# Mutating an antibody Fv against an IreB family regulatory phosphoprotein

Target, an IreB family regulatory phosphoprotein: MDNSTITFSLDEVREADMKRILLTVYDALKEKGYNPISQLVGYLLSEDPTYITTHNNARSLIRRIDRDELLKAMVRSYLGE

Starting Fv: VH: QVQLVQSGAEVKKPGSSVKVSCKASGGTSGLQVISWVRQAPGQGLEWMGWILISSGLKNYAQKFQGRVIITADESSNTAYMELNSLKSEDTAVYYCAKYLIKDDEDTGEVTDILLDIWGQGTMVTVSS VL: DIVLTQTPLSLPVSLGDQASISCRSSQSLLDSNGNTFLHWYLQKPGQSPKLLIYKVSNRASGVPDRFSGSGSGTDFTLKISRVEAEDLGVYFCSQVNRHLIVTFGAGTKLELK

Modelled complex:
């Protein structure tokens, strides 16, 4: 049962925060008519925040994410870790 | 500058519940993780649990498991602590406090974890 | 399960005295990266706790240099070189782990003789 034995490490806290921010940015990009995946990939490859709309403060939110940590989390997820 | 402002004092009867709020305001960059800590009159500090405001991810101290419910509302940047089945021993000042968490820019390893900003406290009195 | 034991629980002083407060941990607080998340707080009467020293020996902003922290592993000390009236109150040591679990010592009341 989740509430009696589950403790979350700081790494898990950071991953949950990053996921929440990414979902908000994804939704903001979609609402503005972009392809969200293409824009996020463009941001990750270039460090150029203008790939990310200012709608719903998404540009400010994406800057809160450490790009290296996001890429590490994505690689771990893809590898099943 | 970050500030934590808590709801006002409460007087409660045994067996009832209380819900205390903690609103974070000011420059709120980084992780928004809020801890709840209580202090009975003349006693020390007792950690109750924490919550990540953005997602609701949380941990409870074992002593309070089953009686405390910690929640958050991301849109108002507010954390809540609800304590059920109140007893006279629950008479205390209830604080919220925000974690400061820093990392090394190069390695990504944590270099600082501490409670740095505290709310003003909320007195909860449980009496018949 | 980490226990922090503070001694003494009450420390009567005269203004101008040197004061020394001990905090001992049931386990080493030195992590694998060389960090020690052991902190000191001062709670003045009627106030919230306020950060005084973080990571053993680092003074928080605005904390006078008459406060110093030292120690390693399991044994930690807070010293006040010359106690002033504004220093009176209860001092707590605290530790935080990687699960953001917080432990506090029982507190040391610094008070006038």
């Amino acid at each position: 049962m989740d509430n009696s034995t589950i403790t979350f490490s700081l790494d898990e806290v950071r991953e949950a925060d990053m996921k929440r921010i990414l979902l908000t940015v994804y939704d903001a990009l979609k609402e503005k008519g972009y392809n969200p995946i293409s824009q996020l990939v463009g941001y990750l490859l270039s460090e150029d925040p203008t790939y990310i709309t200012t709608h719903n403060n998404a540009r400010s939110l994406i800057r809160r994410i450490d790009r290296d940590e996001l890429l590490k989390a994505m690689v771990r997820s893809y590898l099943g870790e | 500058q970050v500030q934590l402002v808590q709801s006002g004092a409460e007087v409660k009867k045994p067996g009832s519940s209380v819900k205390v709020s903690c609103k974070a305001s000011g420059g709120t960059s980084g992780l928004q993780v809020i801890s709840w800590v209580r202090q009975a009159p003349g006693q020390g500090l007792e950690w109750m649990g924490w919550i990540l405001i953005s997602s609701g991810l949380k941990n409870y101290a074992q002593k309070f498991q089953g009686r405390v419910i910690i929640t958050a509302d991301e849109s108002s940047n507010t954390a809540y602590m609800e304590l059920n089945s109140l007893k006279s021993e629950d008479t205390a000042v209830y604080y919220c406090a925000k974690y400061l968490i820093k990392d090394d820019e190069d390695t990504g390893e944590v270099t600082d974890i501490l409670l740095d900003i505290w709310g003003q406290g909320t007195m909860v009195t449980v009496s018949s | 399960d980490i226990v922090l034991t503070q001694t003494p629980l009450s420390l009567p002083v005269s203004l101008g005295d040197q004061a020394s407060i001990s905090c001992r941990s049931s386990q080493s607080l030195l992590d694998s990266n060389g960090n020690t998340f052991l902190h000191w707080y001062l709670q003045k009467p009627g106030q919230s706790p306020k950060l005084l020293i973080y990571k053993v020996s680092n003074r928080a902003s605005g904390v006078p240099d008459r406060f110093s922290g030292s120690g390693s592993g399991t044994d930690f000390t807070l010293k006040i070189s010359r106690v002033e009236a504004e220093d009176l109150g209860v001092y707590f040591c605290s530790q935080v782990n990687r699960h953001l679990i917080v432990t506090f010592g029982a507190g040391t009341k610094l008070e006038l003789k």

All structures and binding outcomes here were computed predictions, not laboratory measurements. Numbering runs sequentially along each chain, without an antibody scheme. Antibody residues are marked heavy or light, and unmarked residues belong to the target.

The site was a loop near the target's N terminus and the helix following it. Heavy L31 in CDR-H1 and heavy W50, L52 and L57 in CDR-H2 gathered around the target's V13, while CDR-H3 and CDR-L3 met L10. Heavy D103 and the framework residue heavy E74 formed salt bridges with R14 and R20, respectively. Each round was compared with the reference, meaning the best design so far.

Round 1. Heavy T107→W changed a CDR-H3 residue with no steady contact, and light H99→R replaced a CDR-L3 histidine lying against T7, F8 and S9. The pair was predicted to bind worse and was dropped. The tryptophan only grazed K72, while the arginine hydrogen-bonded to T7 and still covered F8 and S9. Those added contacts did not explain the decline.

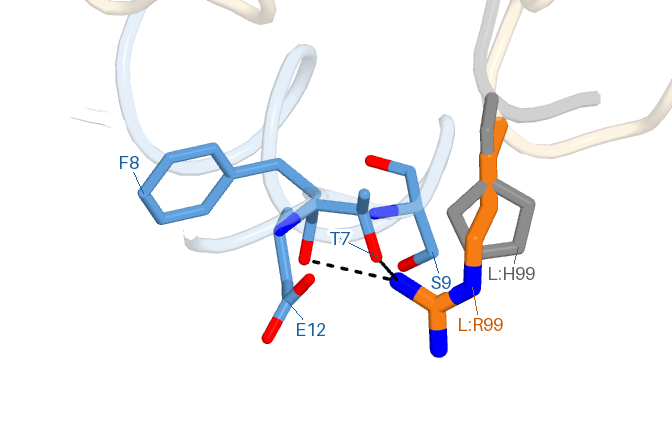
Light H99→R, with the old side chain in gray, the new one in orange and target T7, F8, S9 and E12 in blue. In every panel, a dashed line is a polar contact in that particular model; only those that persist from model to model count as bonds in the text.

Round 2. Heavy S55→K, heavy L57→I and light L100→F came together. Heavy S55 had brushed A16, heavy L57 had rested on F8 and V13, and light L100 had skimmed L10 and V13. Predicted binding was far worse. The variant could not be placed reliably on the target, and no single mutation could be blamed.

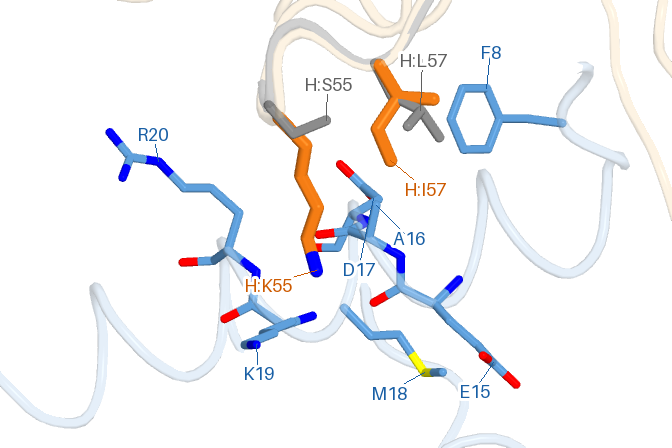
Heavy L57→I and heavy S55→K, laid onto the earlier pose near target F8, A16, D17 and R20.

Round 3. Heavy S55→A removed the hydroxyl from the CDR-H2 serine that just reached A16. This design was predicted to bind better and became the reference. The alanine settled against A16, probably because a small nonpolar group suited the target's methyl better than a hydroxyl did.

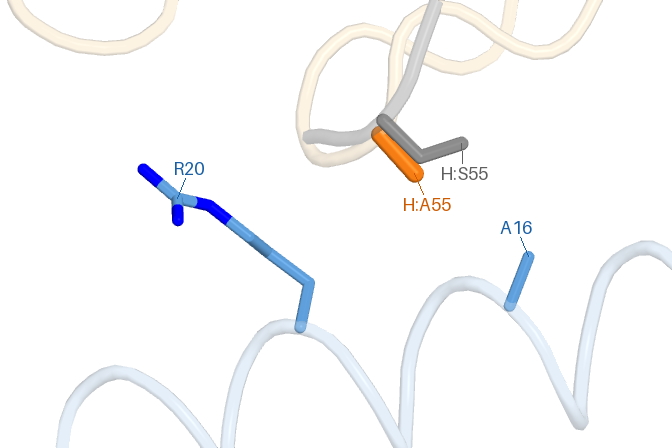
Heavy S55→A beside target A16 and R20.

Round 4. Heavy L57→R exchanged the leucine on F8 and V13 for a long, positive side chain. The variant was predicted to bind far worse, and no dependable pose emerged. A charged group was probably a poor match for those two nonpolar residues.

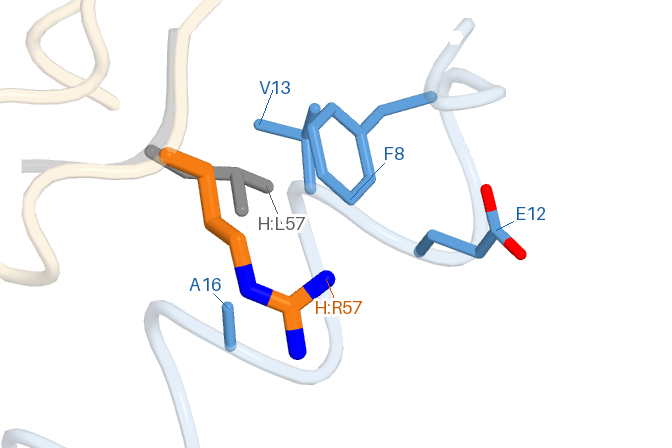
Heavy L57→R with target F8, E12, V13 and A16.

Round 5. Heavy S54→G altered a CDR-H2 serine hydrogen-bonded to D17, heavy I101→D a CDR-H3 residue touching L10, and light I101→V one without steady contact. Together they were predicted to bind far worse. The glycine's backbone bonded to R20, the aspartate stayed on L10 and formed a salt bridge with R14, and the valine remained unengaged. Elsewhere, heavy E74 gained a salt bridge to R64, but heavy A55 left A16 and heavy N59 lost its bond to the F8 backbone. Losing the D17 bond or placing charge against L10 may have outweighed the gains.

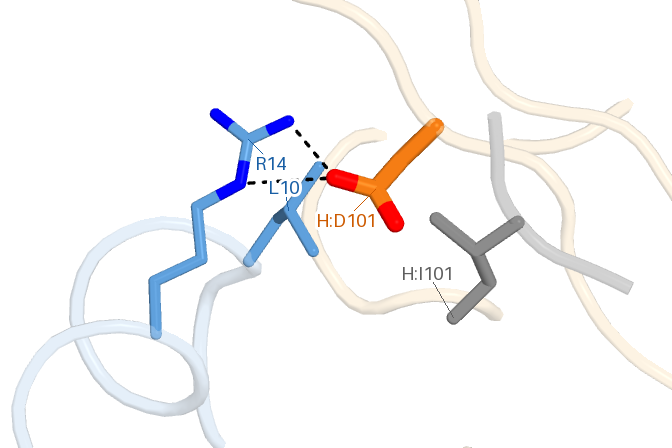
Heavy I101→D next to target L10 and R14.

Round 6. This round combined heavy S54→P, heavy D103→E and light L100→R. The old residues had, respectively, hydrogen-bonded to D17, paired with R14, and lightly touched L10 and V13. The prediction was for far worse binding, with no reliable placement. Proline may have strained CDR-H2, or arginine crowded the nonpolar patch, but the effects were not separated.

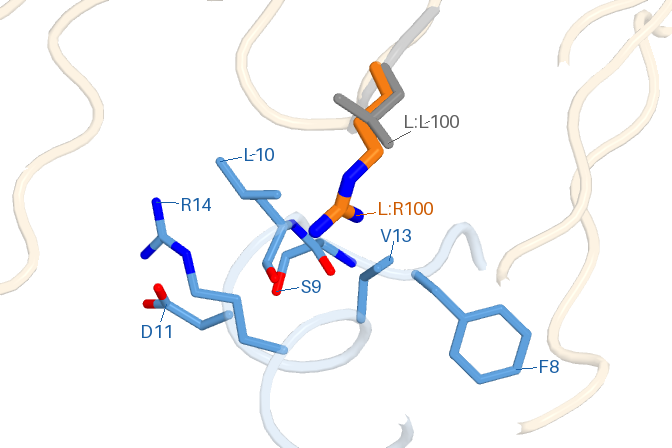
Light L100→R, laid onto the earlier pose near target F8, L10, V13 and R14.

Round 7. Heavy L57→W put a large aromatic side chain where leucine had met F8 and V13. It was predicted to bind far worse. The complex was too uncertain for contacts to be read, but the result suggested that this position needed a particular size or shape as well as nonpolar character.

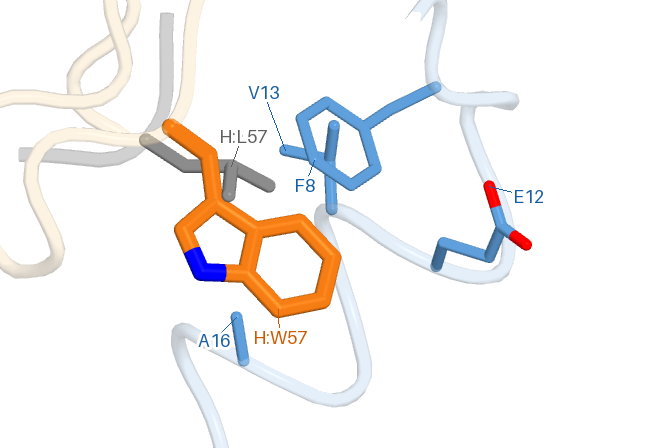
Heavy L57→W alongside target F8, E12, V13 and A16.

Round 8. Heavy I101→L and light R98→G changed two partners of L10, the first a packing contact and the second a backbone-to-backbone hydrogen bond. The design was predicted to bind worse. Both interactions survived, so the contacts offered no explanation. Leucine may have fitted less closely, or glycine may have loosened CDR-L3.

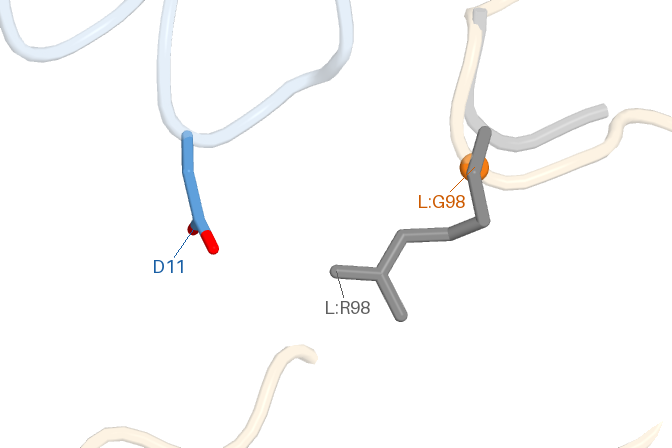
Light R98→G near target D11.

Round 9. Heavy L31→Q introduced an amide where leucine lay against R14 and D17 in the reference. Binding was predicted to be far worse, and the pose became uncertain. Although both target residues were charged, the leucine had probably been covering their hydrocarbon portions, a role less suited to a polar side chain.

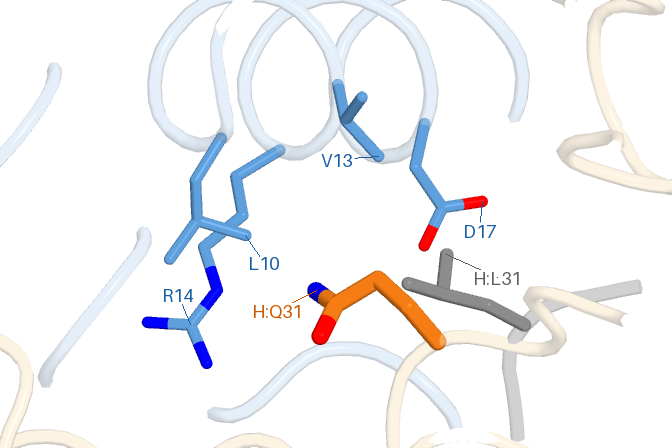
Heavy L31→Q with target L10, V13, R14 and D17.

Round 10. Heavy L57→F offered a phenyl ring to F8 and V13 in place of leucine. The variant was predicted to bind far worse and yielded no trustworthy complex. Phenylalanine is also hydrophobic, so the likely problem was a flat, larger ring in a space suited to a branched chain.

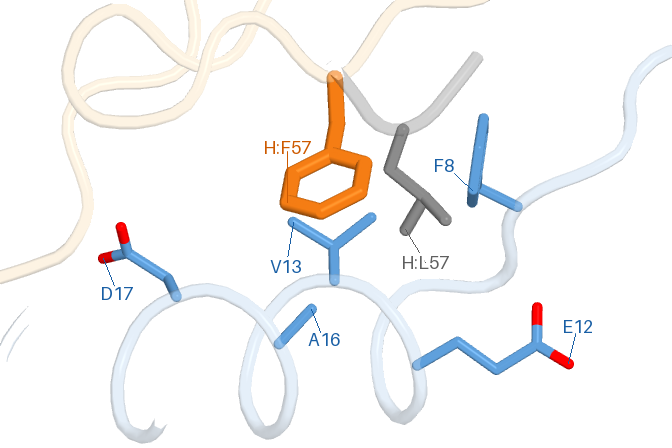
Heavy L57→F beside target F8, E12, V13, A16 and D17.

Round 11. In CDR-H3, heavy D103→T replaced the salt-bridge partner of R14, and heavy I113→V shortened a residue that grazed L10. This pair was predicted to bind worse. The threonine scarcely reached R14, and the valine had no lasting contact. Heavy G108 and heavy V110 picked up contacts with R14, but these may not have made up for the lost charge pair.

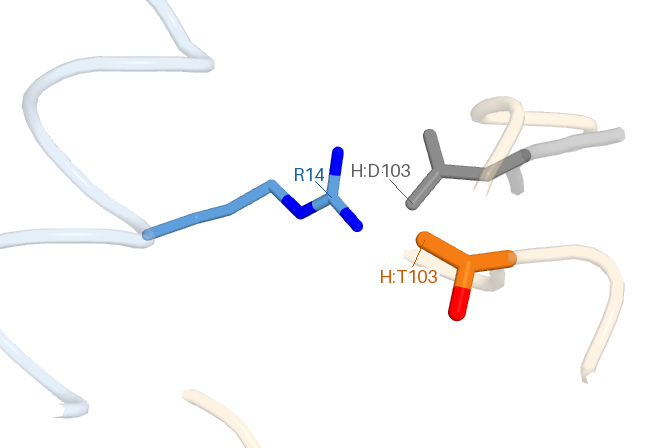
Heavy D103→T next to target R14.

Round 12. Heavy A55→I enlarged the residue resting on A16. With it came light R98→Q, at the backbone bond to L10, and light I101→L, at a position without steady contact. Predicted binding was far worse, with no well-defined pose. Isoleucine may have been too bulky beside A16, though it was not tested alone.

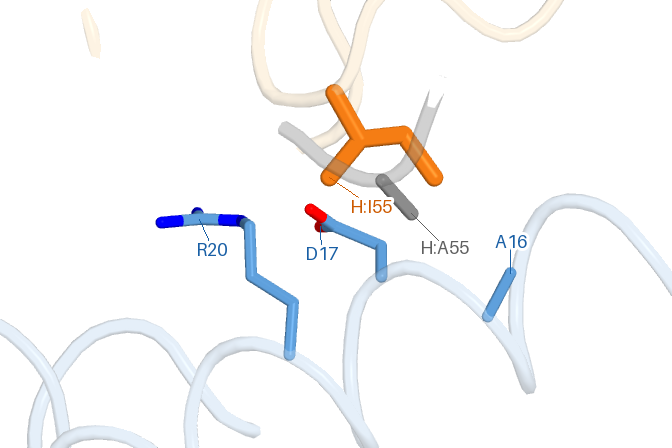
Heavy A55→I with target A16, D17 and R20.

Round 13. Heavy L31→Y substituted tyrosine for the leucine against R14 and D17. It was predicted to bind worse. The tyrosine kept both contacts and added a hydrogen bond to R14. Its ring plausibly preserved nonpolar packing that glutamine could not, while fitting less well than leucine.

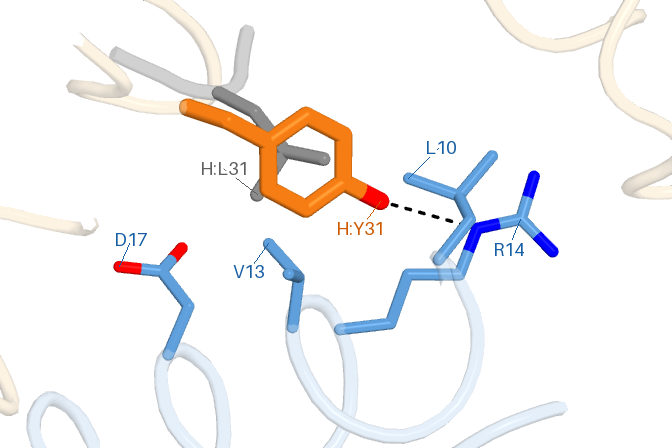
Heavy L31→Y near target L10, V13, R14 and D17.

Round 14. Heavy L31→N gave the same R14 and D17 contact a polar side chain shaped roughly like leucine. The design was predicted to bind far worse and could not be positioned with confidence. As with glutamine, the likely cause was lost nonpolar surface.

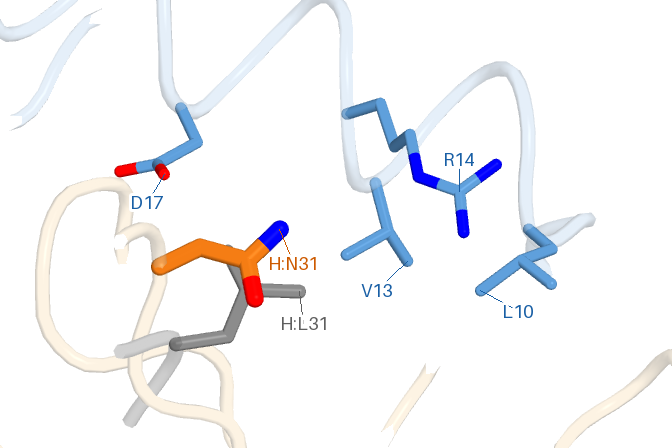
Heavy L31→N beside target L10, V13, R14 and D17.

Round 15. Heavy L57→H, heavy D103→N and light L100→K changed, in turn, the packing against F8 and V13, the salt bridge to R14, and a glancing contact with L10 and V13. Far worse binding was predicted, leaving the round 3 design as the reference. No reliable pose was found. Any of the three could have contributed, since two added polarity near nonpolar residues and one removed a paired charge.

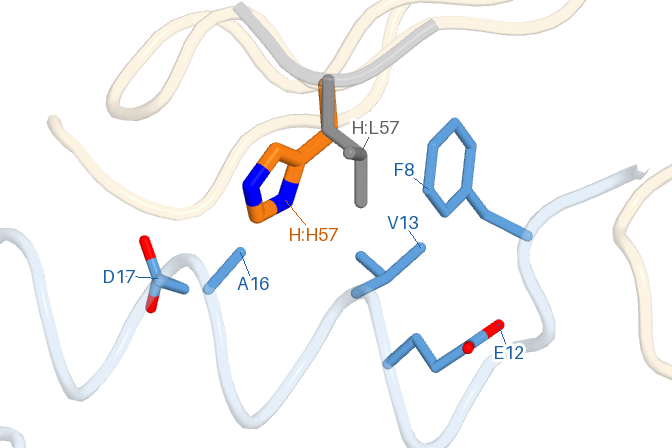
Heavy L57→H, laid onto the earlier pose near target F8, E12, V13, A16 and D17.

Round 16. Heavy S54→R replaced the serine hydrogen-bonded to D17, and light R98→Y the residue whose backbone bonded to L10. The pair was predicted to bind better, and both mutations entered the reference. The new arginine formed a salt bridge with D17 and lay along R20 and I21, despite the like charge of R64 nearby. The tyrosine kept the backbone bond, light L100 settled onto L10, and heavy G30 lost a backbone bond to R64. The arginine's contacts offered a plausible reason for the gain, but neither mutation was tested alone.

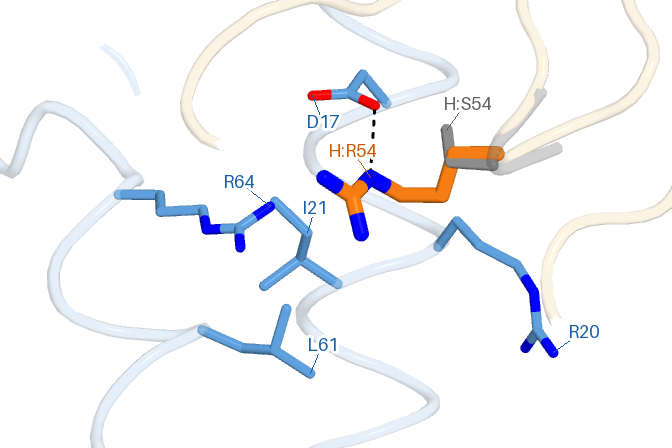
Heavy S54→R with target D17, R20, I21, L61 and R64.

Round 17. Heavy T111→S trimmed a methyl from a CDR-H3 residue with no steady target contact. It was predicted to bind about equally well, and the reference stayed. The serine made no lasting contact either, which probably accounted for the indifference.

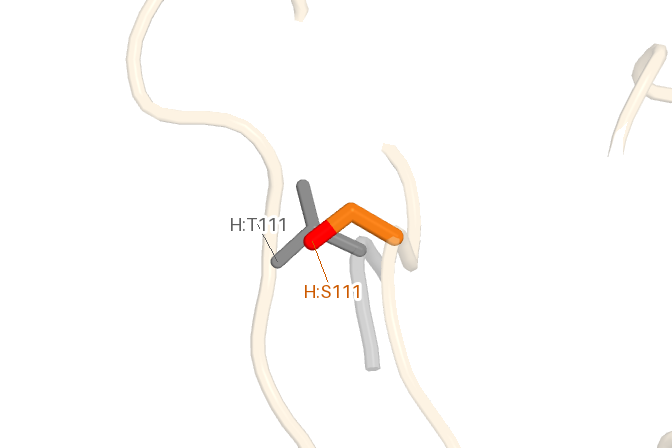
Heavy T111→S, with no target residue close enough to draw.

Round 18. Heavy N59→S shortened the CDR-H2 residue that touched T7 and bonded to the F8 backbone. Heavy K102→E and heavy T111→S changed CDR-H3 residues without steady contacts. The combination was predicted to bind better and was kept whole. Heavy S59 bonded to the I6 backbone instead, the other two stayed unengaged, and light L100 eased off L10. Given round 17, the gain probably came from the shifted hydrogen bond, the charge reversal at heavy 102, or both.

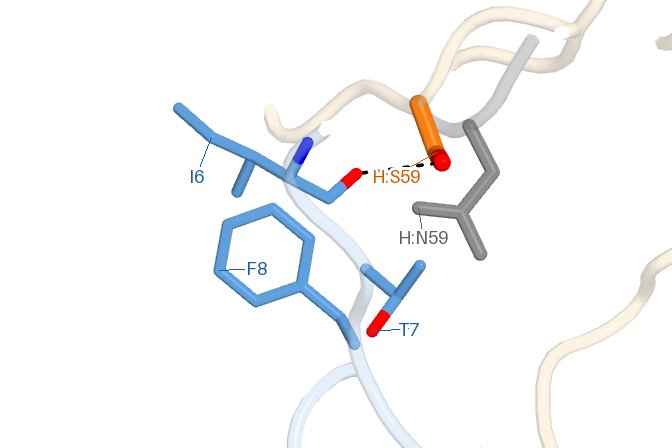
Heavy N59→S beside target I6, T7 and F8.

The round 18 design was the best overall and was predicted to bind far better than the start, with a confidently modelled interface. It carried heavy S54→R, S55→A, N59→S, K102→E and T111→S, plus light R98→Y.

Final Fv: VH: QVQLVQSGAEVKKPGSSVKVSCKASGGTSGLQVISWVRQAPGQGLEWMGWILIRAGLKSYAQKFQGRVIITADESSNTAYMELNSLKSEDTAVYYCAKYLIEDDEDTGEVSDILLDIWGQGTMVTVSS VL: DIVLTQTPLSLPVSLGDQASISCRSSQSLLDSNGNTFLHWYLQKPGQSPKLLIYKVSNRASGVPDRFSGSGSGTDFTLKISRVEAEDLGVYFCSQVNYHLIVTFGAGTKLELK

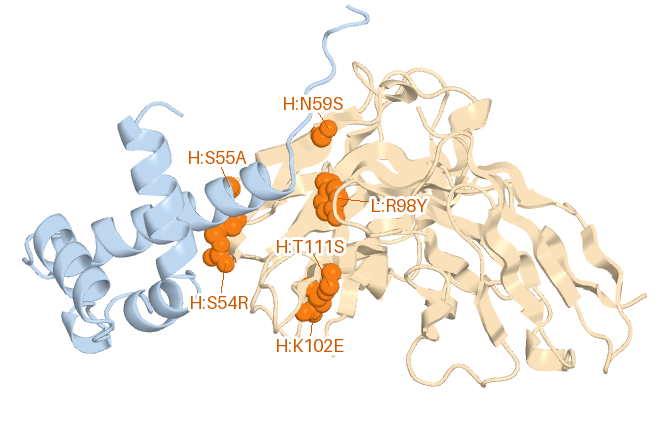
The whole final complex, with the target in pale blue, the Fv in pale orange and side chains that differ from the start as orange spheres.

The predictions favored a closely fitted nonpolar core: heavy L31, W50, L52 and L57 around the target's V13, a small alanine at heavy 55 against A16, and heavy I101 and heavy V110 on L10. Around that core they favored complementary charges, with arginine at heavy 54 for D17 and acids at heavy 103 and heavy 74 for R14 and R20. The target's loop was held by light H99 and by hydrogen bonds to its backbone from heavy S59 and the main chain of light 98. Among these positions, only heavy 31, 55 and 57 were tested singly, so the other preferences rested on combined mutations or modelled contacts.

The clearest changes to avoid for predicted binding were arginine or aromatic rings at heavy 57 and amides, or less severely tyrosine, at heavy 31. Bulk at heavy 55 and replacements of heavy I101, heavy D103 or light L100 also fared poorly, though only in combinations. Extra hydrogen bonds or salt bridges did not by themselves ensure better predicted binding, and every improvement left the core's leucines in place.